A protein surface built from strands, loops and short helices poses a mixed chemical problem. A binder has to cover nonpolar side chains while compensating nearby polar groups for the water they lose. Here that surface belonged to a TF-B3 domain-containing protein from Malvoideae, and the binder was a nanobody.

Target sequence: MSMISKQLTKSDIEKSLLMPTDSFGTFPVPFEGDPFFNVTAVDGTGKAWDFPCFVQPSEGIVSVGWLRFLSGKDVRAGDTVFLHRKPMDDGGGDLTASAKLKIEVKRKIRLMGEDIWAVLQ

Starting nanobody: EVQLLESGGGLVQPGGSLRLSCAASGFTISDYIMSWVRQAPGKGPEWVSGIFGIEDEPYYADSVKGRFTISRDNSKNTLYLQMNSLRAEDTAVYYCARYRYYSGGSPGTIDYRGQGTLVTVSS

Predicted complex (target, then binder):
């Protein structure tokens, strides 16, 4: 199981989310060298979302098209995205043999000298 | 009926420029991820450039970055590739490709491409 997090920049919320290349593992592509692949992740409400991704391997990044996911969520620069990858063996009849992904965006709120995370939905 | 028709290829000297067009019919190009893919004689396909749908954000292979510009004109349902500073290694048949936009976790696929337009860069 692994978790990746990123504090969001203005560009991430207005254009594409930039993530490290190894964030998603490997995926089949139409032909060798095609940088496009698709990623499915489940949010905190259980809804599945599909994200087109473009790999830029020489720069070590993947660009994630996620504006549909952000619509209506009041996400802003400084919020943090969390991606969870679980080992594939939950026994739930999932069609994929690879890890499942969970995606959430959270906002850090300072309360009484402590930081807490509020989930944005 | 989905159709993609590439045009604008030709013979050009090194350092020259060409603008390729891909006229799409049977679908709205802004609803899809679109790419230019090229194939040099005797070689496999090479992805050149692509553009996300709703993000309207362009991407380029390292070999063409800074020299090529992908764009689209939604009123004409047409995808473009402006190619500047052309080199001999850019010689290829250039194809406009549409990706199936997938929901539900299967990988993306190219479901349509045109017949291609030949670009020859030679002195």
């Amino acid at each position: 199981m692994s978790m990746i997090s990123k504090q969001l920049t203005k560009s991430d919320i207005e254009k594409s989310l930039l993530m490290p290349t190894d964030s998603f593992g490997t995926f089949p592509v139409p032909f060798e060298g095609d940088p496009f692949f698709n990623v499915t992740a489940v949010d905190g409400t259980g809804k599945a979302w599909d994200f087109p991704c473009f790999v830029q391997p020489s720069e070590g990044i993947v660009s994630v098209g996620w504006l549909r996911f952000l619509s209506g969520k009041d996400v802003r620069a400084g919020d943090t995205v969390f991606l969870h990858r679980k080992p594939m063996d939950d026994g739930g009849g999932d069609l994929t043999a690879s890890a499942k992904l969970k995606i959430e965006v959270k906002r850090k709120i300072r309360l009484m000298g402590e930081d807490i995370w509020a989930v944005l939905q | 009926e989905v159709q993609l028709l590439e045009s604008g290829g030709g013979l050009v000297q090194p350092g020259g420029s060409l603008r390729l067009s891909c006229a799409a019919s049977g679908f709205t190009i802004s609803d899809y991820i679109m790419s230019w893919v090229r194939q040099a004689p005797g070689k496999g396909p090479e992805w050149v450039s692509g553009i996300f749908g709703i993000e309207d954000e362009p991407y380029y292979a390292d070999s063409v970055k800074g020299r090529f510009t992908i764009s689209r004109d939604n009123s004409k349902n047409t995808l473009y590739l402006q190619m500047n500073s052309l080199r001999a290694e850019d010689t290829a048949v250039y194809y406009c490709a549409r990706y199936r936009y997938y929901s539900g976790g299967s990988p993306g696929t190219i479901d349509y491409r045109g017949q291609g337009t030949l670009v020859t860069v030679s002195s």

All structures and binding outcomes below were computed, with no experiment behind them. Residues are numbered sequentially along each chain, rather than by an antibody scheme.

In the starting model, the nanobody's CDR2 loop lay against target Pro52, Phe54 and the stretch around Gly65, while CDR3 reached target Asp34, Phe36, Thr40 and Asp50. Each round applied substitutions to the working design, meaning the best sequence so far.

Round 1 tested p.Gly50Lys + p.Tyr102Asn, and with the pair applied, predicted binding was greatly reduced. Binder Gly50 in CDR2 had made no consistent contact, and Tyr102 in CDR3 had only grazed target Asn38 and Asp50. The variant could not be placed reliably. A long, charged lysine may not have fitted where glycine sat, but the two substitutions were not separated, and both were dropped.

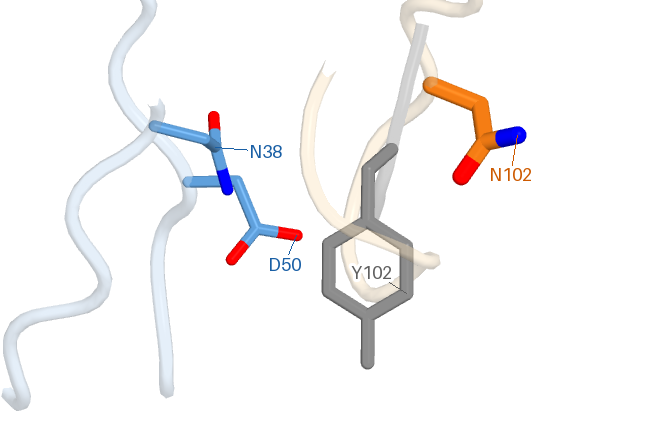
The p.Tyr102Asn substitution, overlaid on the earlier pose, with the old side chain gray, the new one orange, and target Asn38 and Asp50 blue. Only one of the repeated predictions is pictured each time, with dashes for its possible hydrogen bonds; a bond that most other predictions lack is treated as absent in the text.

In round 2, p.Phe52Asp left the modelled hold on the target far looser. This CDR2 phenylalanine had rested against target Pro52, Cys53, Phe54 and Gly65, and with aspartate no dependable complex emerged. That patch is largely nonpolar, so a short carboxylate probably gave up packing while being costly to strip of water.

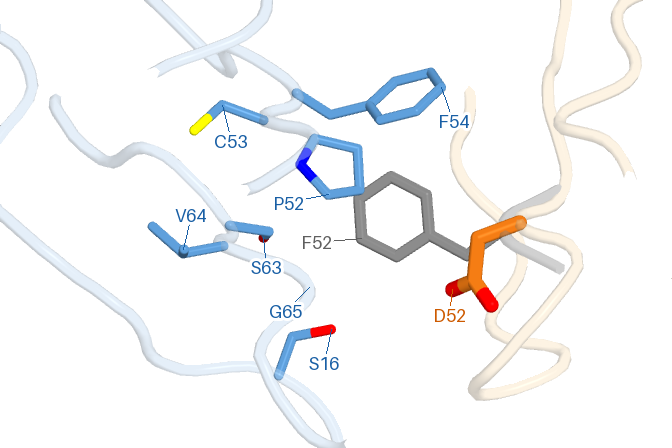
The p.Phe52Asp variant overlaid on the earlier pose, beside target Pro52, Cys53, Phe54 and Gly65.

Round 3's variant, p.Ile33Gln + p.Tyr59Ser + p.Ser106Tyr, was predicted to bind much less strongly than the working design. Binder Ile33 in CDR1 had touched target Phe36 and Pro52. Binder Tyr59 in CDR2 had covered target Phe54 and Ser63 and hydrogen-bonded to Ser16, while binder Ser106 had only brushed target Asn38. The new arrangement was uncertain, so lost packing and added bulk both remained plausible causes.

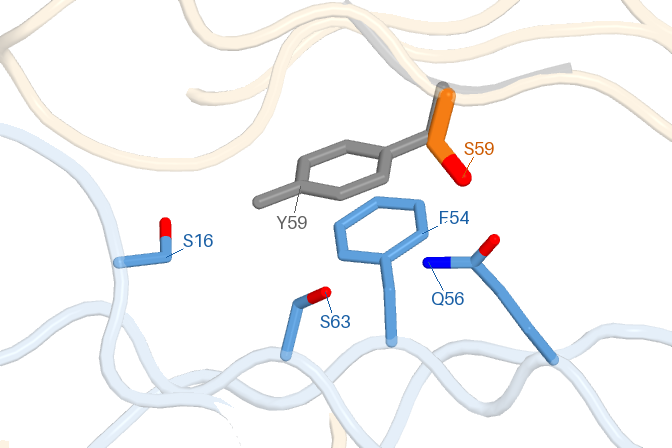
The p.Tyr59Ser substitution overlaid on the earlier pose, with target Ser16, Phe54, Gln56 and Ser63.

Once p.Phe52Pro was made in round 4, the nanobody was expected to grip more loosely. No trustworthy pose showed what became of the contacts with target Pro52, Cys53, Phe54 and Gly65. Proline is nonpolar, but it lacks phenylalanine's reach and constrains the backbone, and either could have mattered.

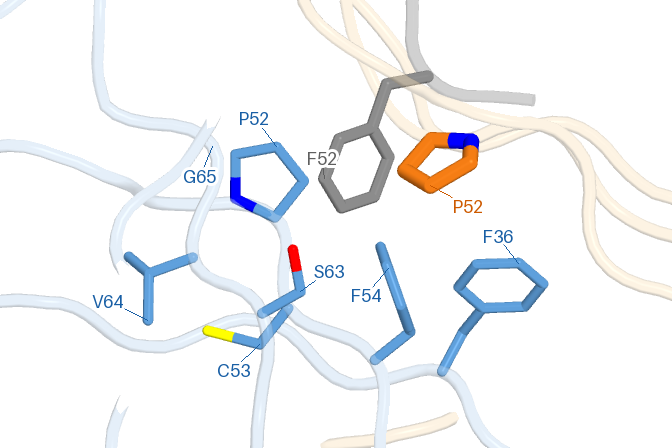
Binder p.Phe52Pro with target Phe36, Pro52, Phe54 and Gly65.

With p.Phe52Asp + p.Glu57Leu applied in round 5, computed binding fell sharply. The pair removed both the aromatic ring and the CDR2 glutamate that had hydrogen-bonded to target Ser16, and the binding geometry was left unresolved. Since aspartate alone had already caused a large loss, this said little about leucine.

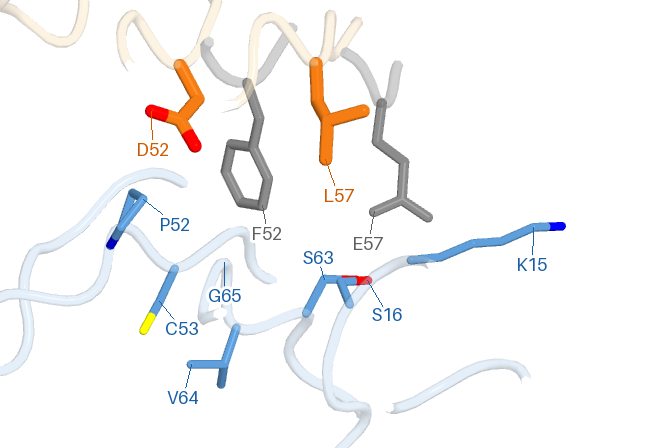
Binder p.Phe52Asp + p.Glu57Leu with target Lys15, Ser16, Pro52 and Gly65.

In round 6, p.Phe52Leu + p.Ser103Arg left the predicted hold about as it was. Leucine still met target Pro52, Cys53 and Gly65, and traded Phe54 for Phe36. In CDR3, Ser103's backbone hydrogen bond to target Asp50 gave way to an arginine that only skimmed Thr40 and Asp50. Elsewhere, binder Glu57 gained contact with target Lys15, and binder Tyr99 with target Pro30. A sizeable aliphatic group could apparently stand in for the ring in this pairing, but the starting sequence remained the working design.

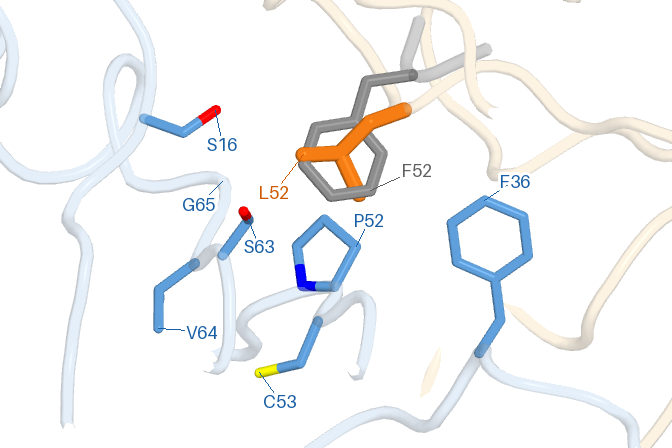
Binder p.Phe52Leu with target Phe36, Pro52, Cys53 and Gly65.

Round 7's p.Tyr59Phe + p.Ser106His + p.Ile110Met variant appeared, in the model, to bind more strongly. Binder Phe59 gave up tyrosine's hydrogen bond to target Ser16, kept Phe54 and Ser63, and added Phe36. Neither new CDR3 residue held a consistent contact, although Ile110 had lain against target Phe31. Binder Phe52 also reached target Ser16, and binder Glu55 reached target Lys15. A plain ring plausibly suited the two target phenylalanines, though this round alone could not assign credit. All three substitutions were carried forward.

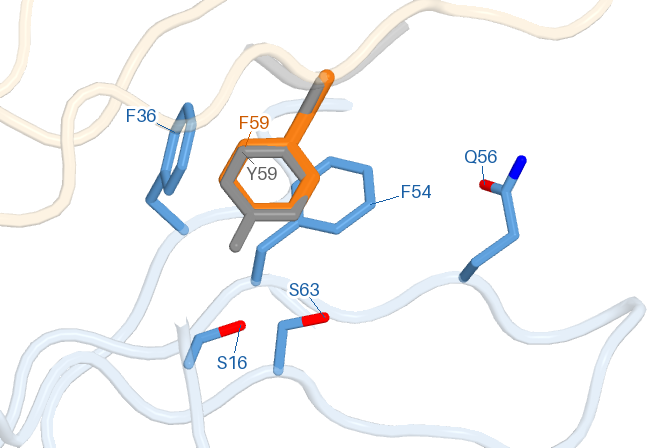
Binder p.Tyr59Phe with target Ser16, Phe36, Phe54 and Ser63.

Once round 8 introduced p.Gly105Phe + p.His106Ser, the predicted grip tightened. Binder Gly105 had offered a backbone hydrogen bond to target Asp50, whereas phenylalanine settled against target Phe27, Pro28, Phe37 and Val39. The restored Ser106 paired backbone to backbone with target Asn38. Binder Ser103 gained a hydrogen bond to target Asp50, and the binder's Gly104 backbone bonded to target Asn38 and Thr40. CDR3 seemed to have acquired a hydrophobic anchor alongside polar links to the target's strands. Both substitutions joined the working design.

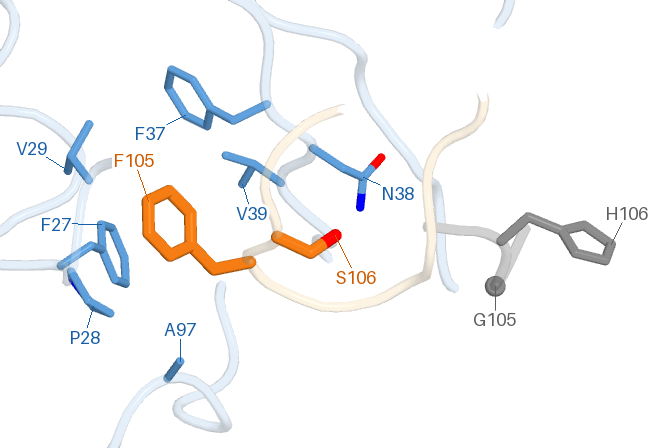
Binder p.Gly105Phe + p.His106Ser, with the old binder overlaid on the new pose, beside target Phe27, Pro28, Phe37, Asn38 and Val39.

With p.Phe59Tyr applied in round 9, predicted binding was reduced. Both rings covered target Phe54 and Ser63, and tyrosine added a hydrogen bond to Ser63. Binder Glu57 gained target Lys15, while binder Phe52 lost target Ser16. This reversal isolated one part of round 7 and supported keeping phenylalanine. Perhaps the hydroxyl's new bond did not repay the cost of taking it out of water.

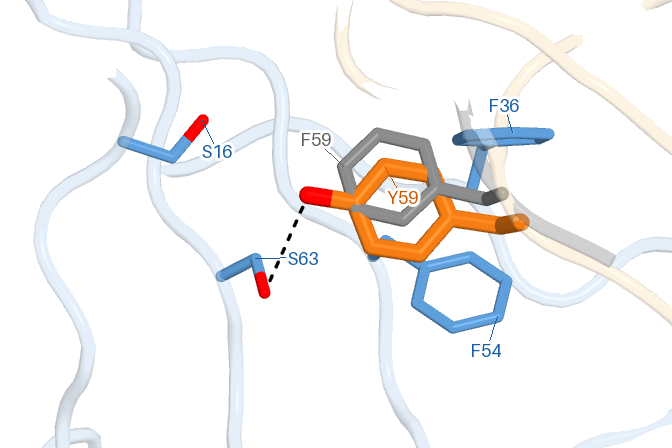
Binder p.Phe59Tyr with target Ser16, Phe36, Phe54 and Ser63.

In round 10, p.Glu55Leu + p.Pro107Met left the computed hold much looser. Binder Glu55 in CDR2 had touched target Lys15, Gly65 and Leu67 and hydrogen-bonded to the backbone of Trp66 and Leu67. Leucine, whose side chain cannot accept such bonds, kept only the Leu67 contact. In CDR3, proline's packing against target Pro30 became faint methionine contacts, and binder Phe52 lost target Ser16. The missing hydrogen bonds were a likely cause, though removing proline could also have loosened CDR3.

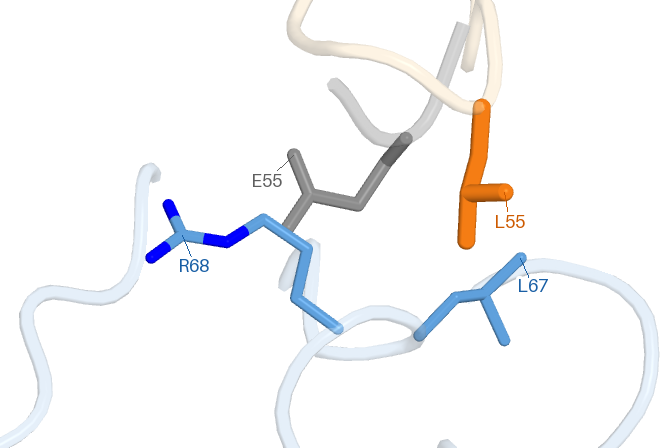
Binder p.Glu55Leu, with the old binder overlaid on the new pose, beside target Leu67 and Arg68.

The p.Phe52Asp + p.Tyr101Ile variant of round 11 was modelled as binding far less strongly than the working design. By then, binder Phe52 spanned target Ser16, Phe36, Pro52, Cys53, Phe54, Ser63 and Gly65, whereas aspartate scarcely reached Pro52. In CDR3, isoleucine retained tyrosine's contact with target Asn38 but lost Pro52, and binder Glu57 lost its bond to the backbone of target Ser16. Both substitutions thus withdrew cover from the same target proline.

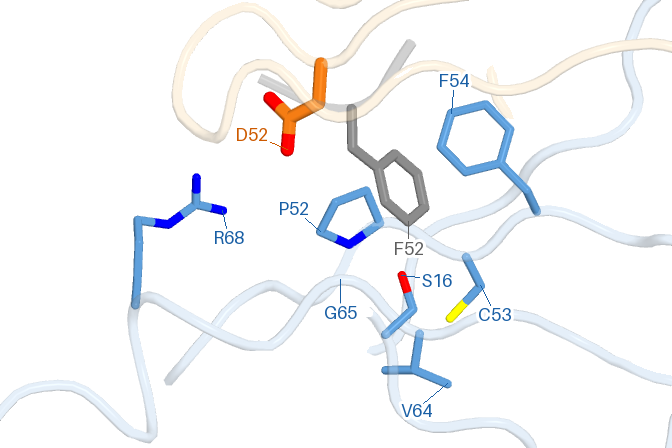
Binder p.Phe52Asp with target Ser16, Pro52, Phe54 and Arg68.

Once p.Phe52Asp was made alone in round 12, the expected grip was again far looser, and no credible pose was found. Keeping binder Tyr101, along with the substitutions from rounds 7 and 8, evidently could not compensate for replacing the broadly packed ring with a charge.

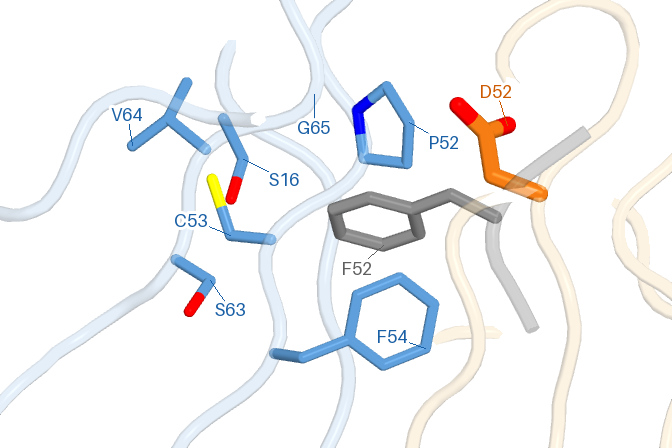
Binder p.Phe52Asp with target Ser16, Pro52, Phe54 and Ser63.

With p.Phe52Val applied in round 13, predicted binding dropped steeply. Of the ring's target partners, valine retained only Pro52. Being nonpolar was therefore not enough. Together with the tolerated leucine pairing and the loss with proline, this suggested that the side chain also needed length to span the patch.

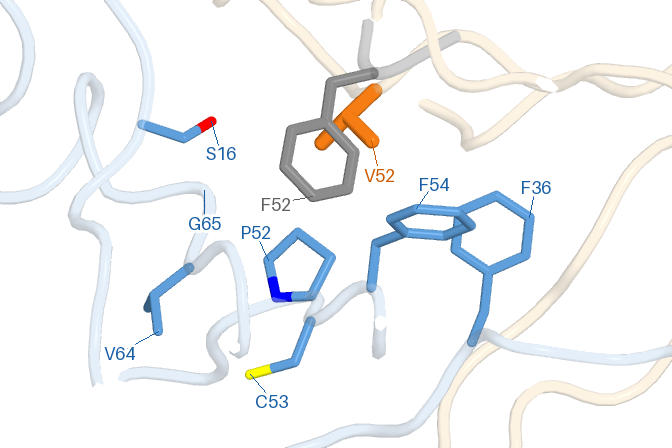
Binder p.Phe52Val with target Phe36, Pro52, Phe54 and Gly65.

In round 14, p.Ser35Tyr + p.Ser103Met loosened the modelled hold. In CDR1, serine's glancing contact with target Phe36 became an equally slight one between tyrosine and target Asp34. Methionine gave up binder Ser103's hydrogen bond to target Asp50, and binder Tyr99 lost both its bond and its packing with target Asp34. The larger side chains seemed to disturb polar links to two aspartates while offering little in return.

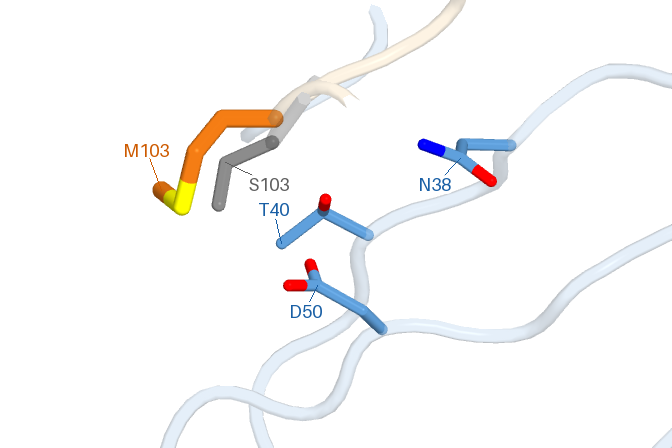
Binder p.Ser103Met with target Asn38, Thr40 and Asp50.

Round 15's p.Ser35Ile + p.Tyr99Phe variant was predicted to bind less strongly than the working design. Both new side chains leaned on target Phe36, but binder position 99 in CDR3 no longer bonded to or packed against target Asp34. Unlike the hydroxyl at binder position 59, this one may have earned its place by having a charged partner, although the isoleucine could also have contributed to the loss.

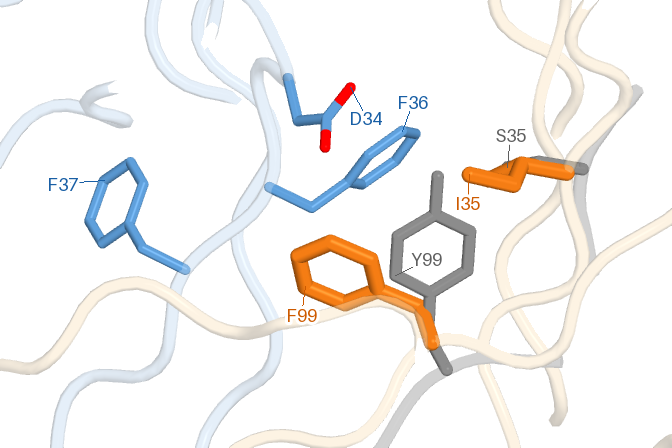
Binder p.Ser35Ile + p.Tyr99Phe with target Asp34, Phe36 and Phe37.

Once p.Gly50Ala + p.Phe105Tyr was made in round 16, the computed grip weakened. Alanine packed against target Phe36, which glycine had only grazed. Tyrosine kept target Phe27 and Val39 but exchanged Pro28 and Phe37 for Phe24 and Leu101, and binder Phe52 lost target Pro52. The hydroxyl may have shifted the ring within its nonpolar patch, or the added methyl may have nudged CDR2.

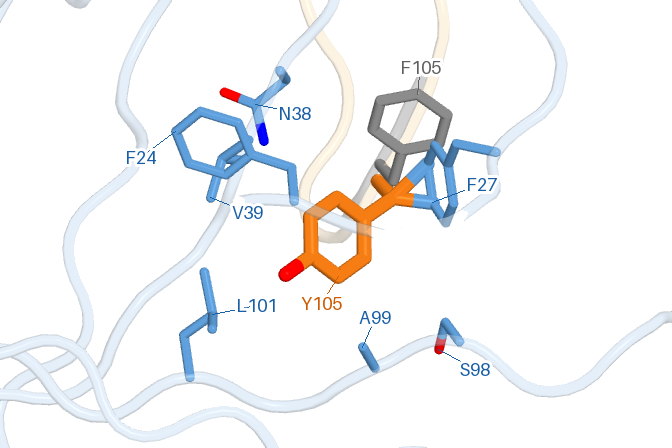
Binder p.Phe105Tyr with target Phe24, Phe27, Val39 and Leu101.

With p.Ile33Thr applied in round 17, predicted binding was enhanced, and the variant became the working design. The smaller, more polar CDR1 side chain kept target Phe36 and let go of Pro52, while the binder's framework Asp62 gained a hydrogen bond to target Gln56. A small shift of the whole nanobody was possible, but the local contacts did not explain the gain.

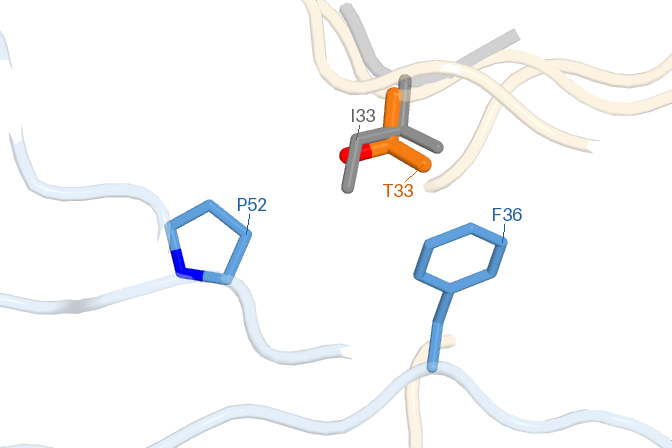
Binder p.Ile33Thr with target Phe36 and Pro52.

In round 18, p.Phe52Trp + p.Glu55Gln left the predicted hold looser. Tryptophan kept all of phenylalanine's partners and added target Val64. Glutamine preserved the bonds to the backbone of target Trp66 and Leu67 and bonded to that of Lys15, while binder Ile54 lost target Leu67. These contacts offered no clear explanation. The bigger ring may have crowded the site, or the neutral amide may have made weaker bonds than the carboxylate.

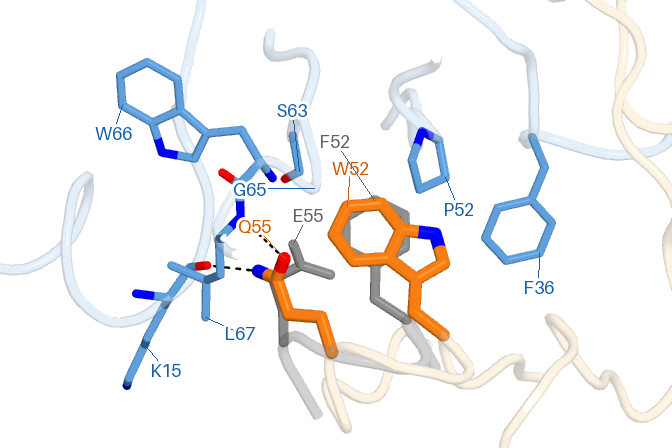
Binder p.Phe52Trp + p.Glu55Gln with target Lys15, Phe36, Pro52, Trp66 and Leu67.

The best design overall was the one from round 17, which differed from the start by p.Ile33Thr + p.Tyr59Phe + p.Gly105Phe + p.Ile110Met. Its interface was modelled with confidence, and its predicted binding ranked far above that of the start.

Final nanobody: EVQLLESGGGLVQPGGSLRLSCAASGFTISDYTMSWVRQAPGKGPEWVSGIFGIEDEPFYADSVKGRFTISRDNSKNTLYLQMNSLRAEDTAVYYCARYRYYSGFSPGTMDYRGQGTLVTVSS

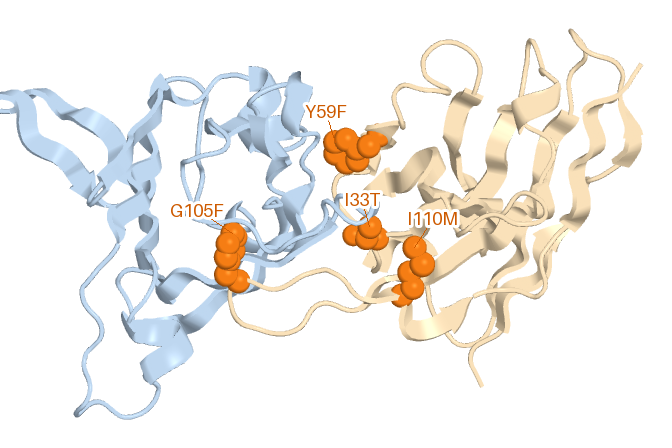
The final complex, with the target pale blue, the binder pale orange, and side chains that differ from the start as orange spheres.

Against this target, the predictions favored large nonpolar side chains at three binder positions: Phe52 across the patch around target Pro52 and Phe54, Phe59 against target Phe36 and Phe54, and Phe105, introduced together with Ser106, against target Phe27, Phe37 and Val39. Threonine was preferred to isoleucine at binder position 33, while Met110 showed no benefit that could be called its own.

Around those rings, the favored designs kept specific hydrogen bonds: binder Glu55 to the backbone of target Trp66 and Leu67, binder Tyr99 to target Asp34, binder Ser103 to target Asp50, and the CDR3 backbone to target Asn38 and Thr40. Combinations that replaced Glu55 or Tyr99, or enlarged binder positions 35 or 50, fared worse, though none of those substitutions was tested alone. The clearest things to avoid, by these predictions, were a tyrosine hydroxyl at binder position 59 and a short side chain at binder position 52, whether charged or nonpolar.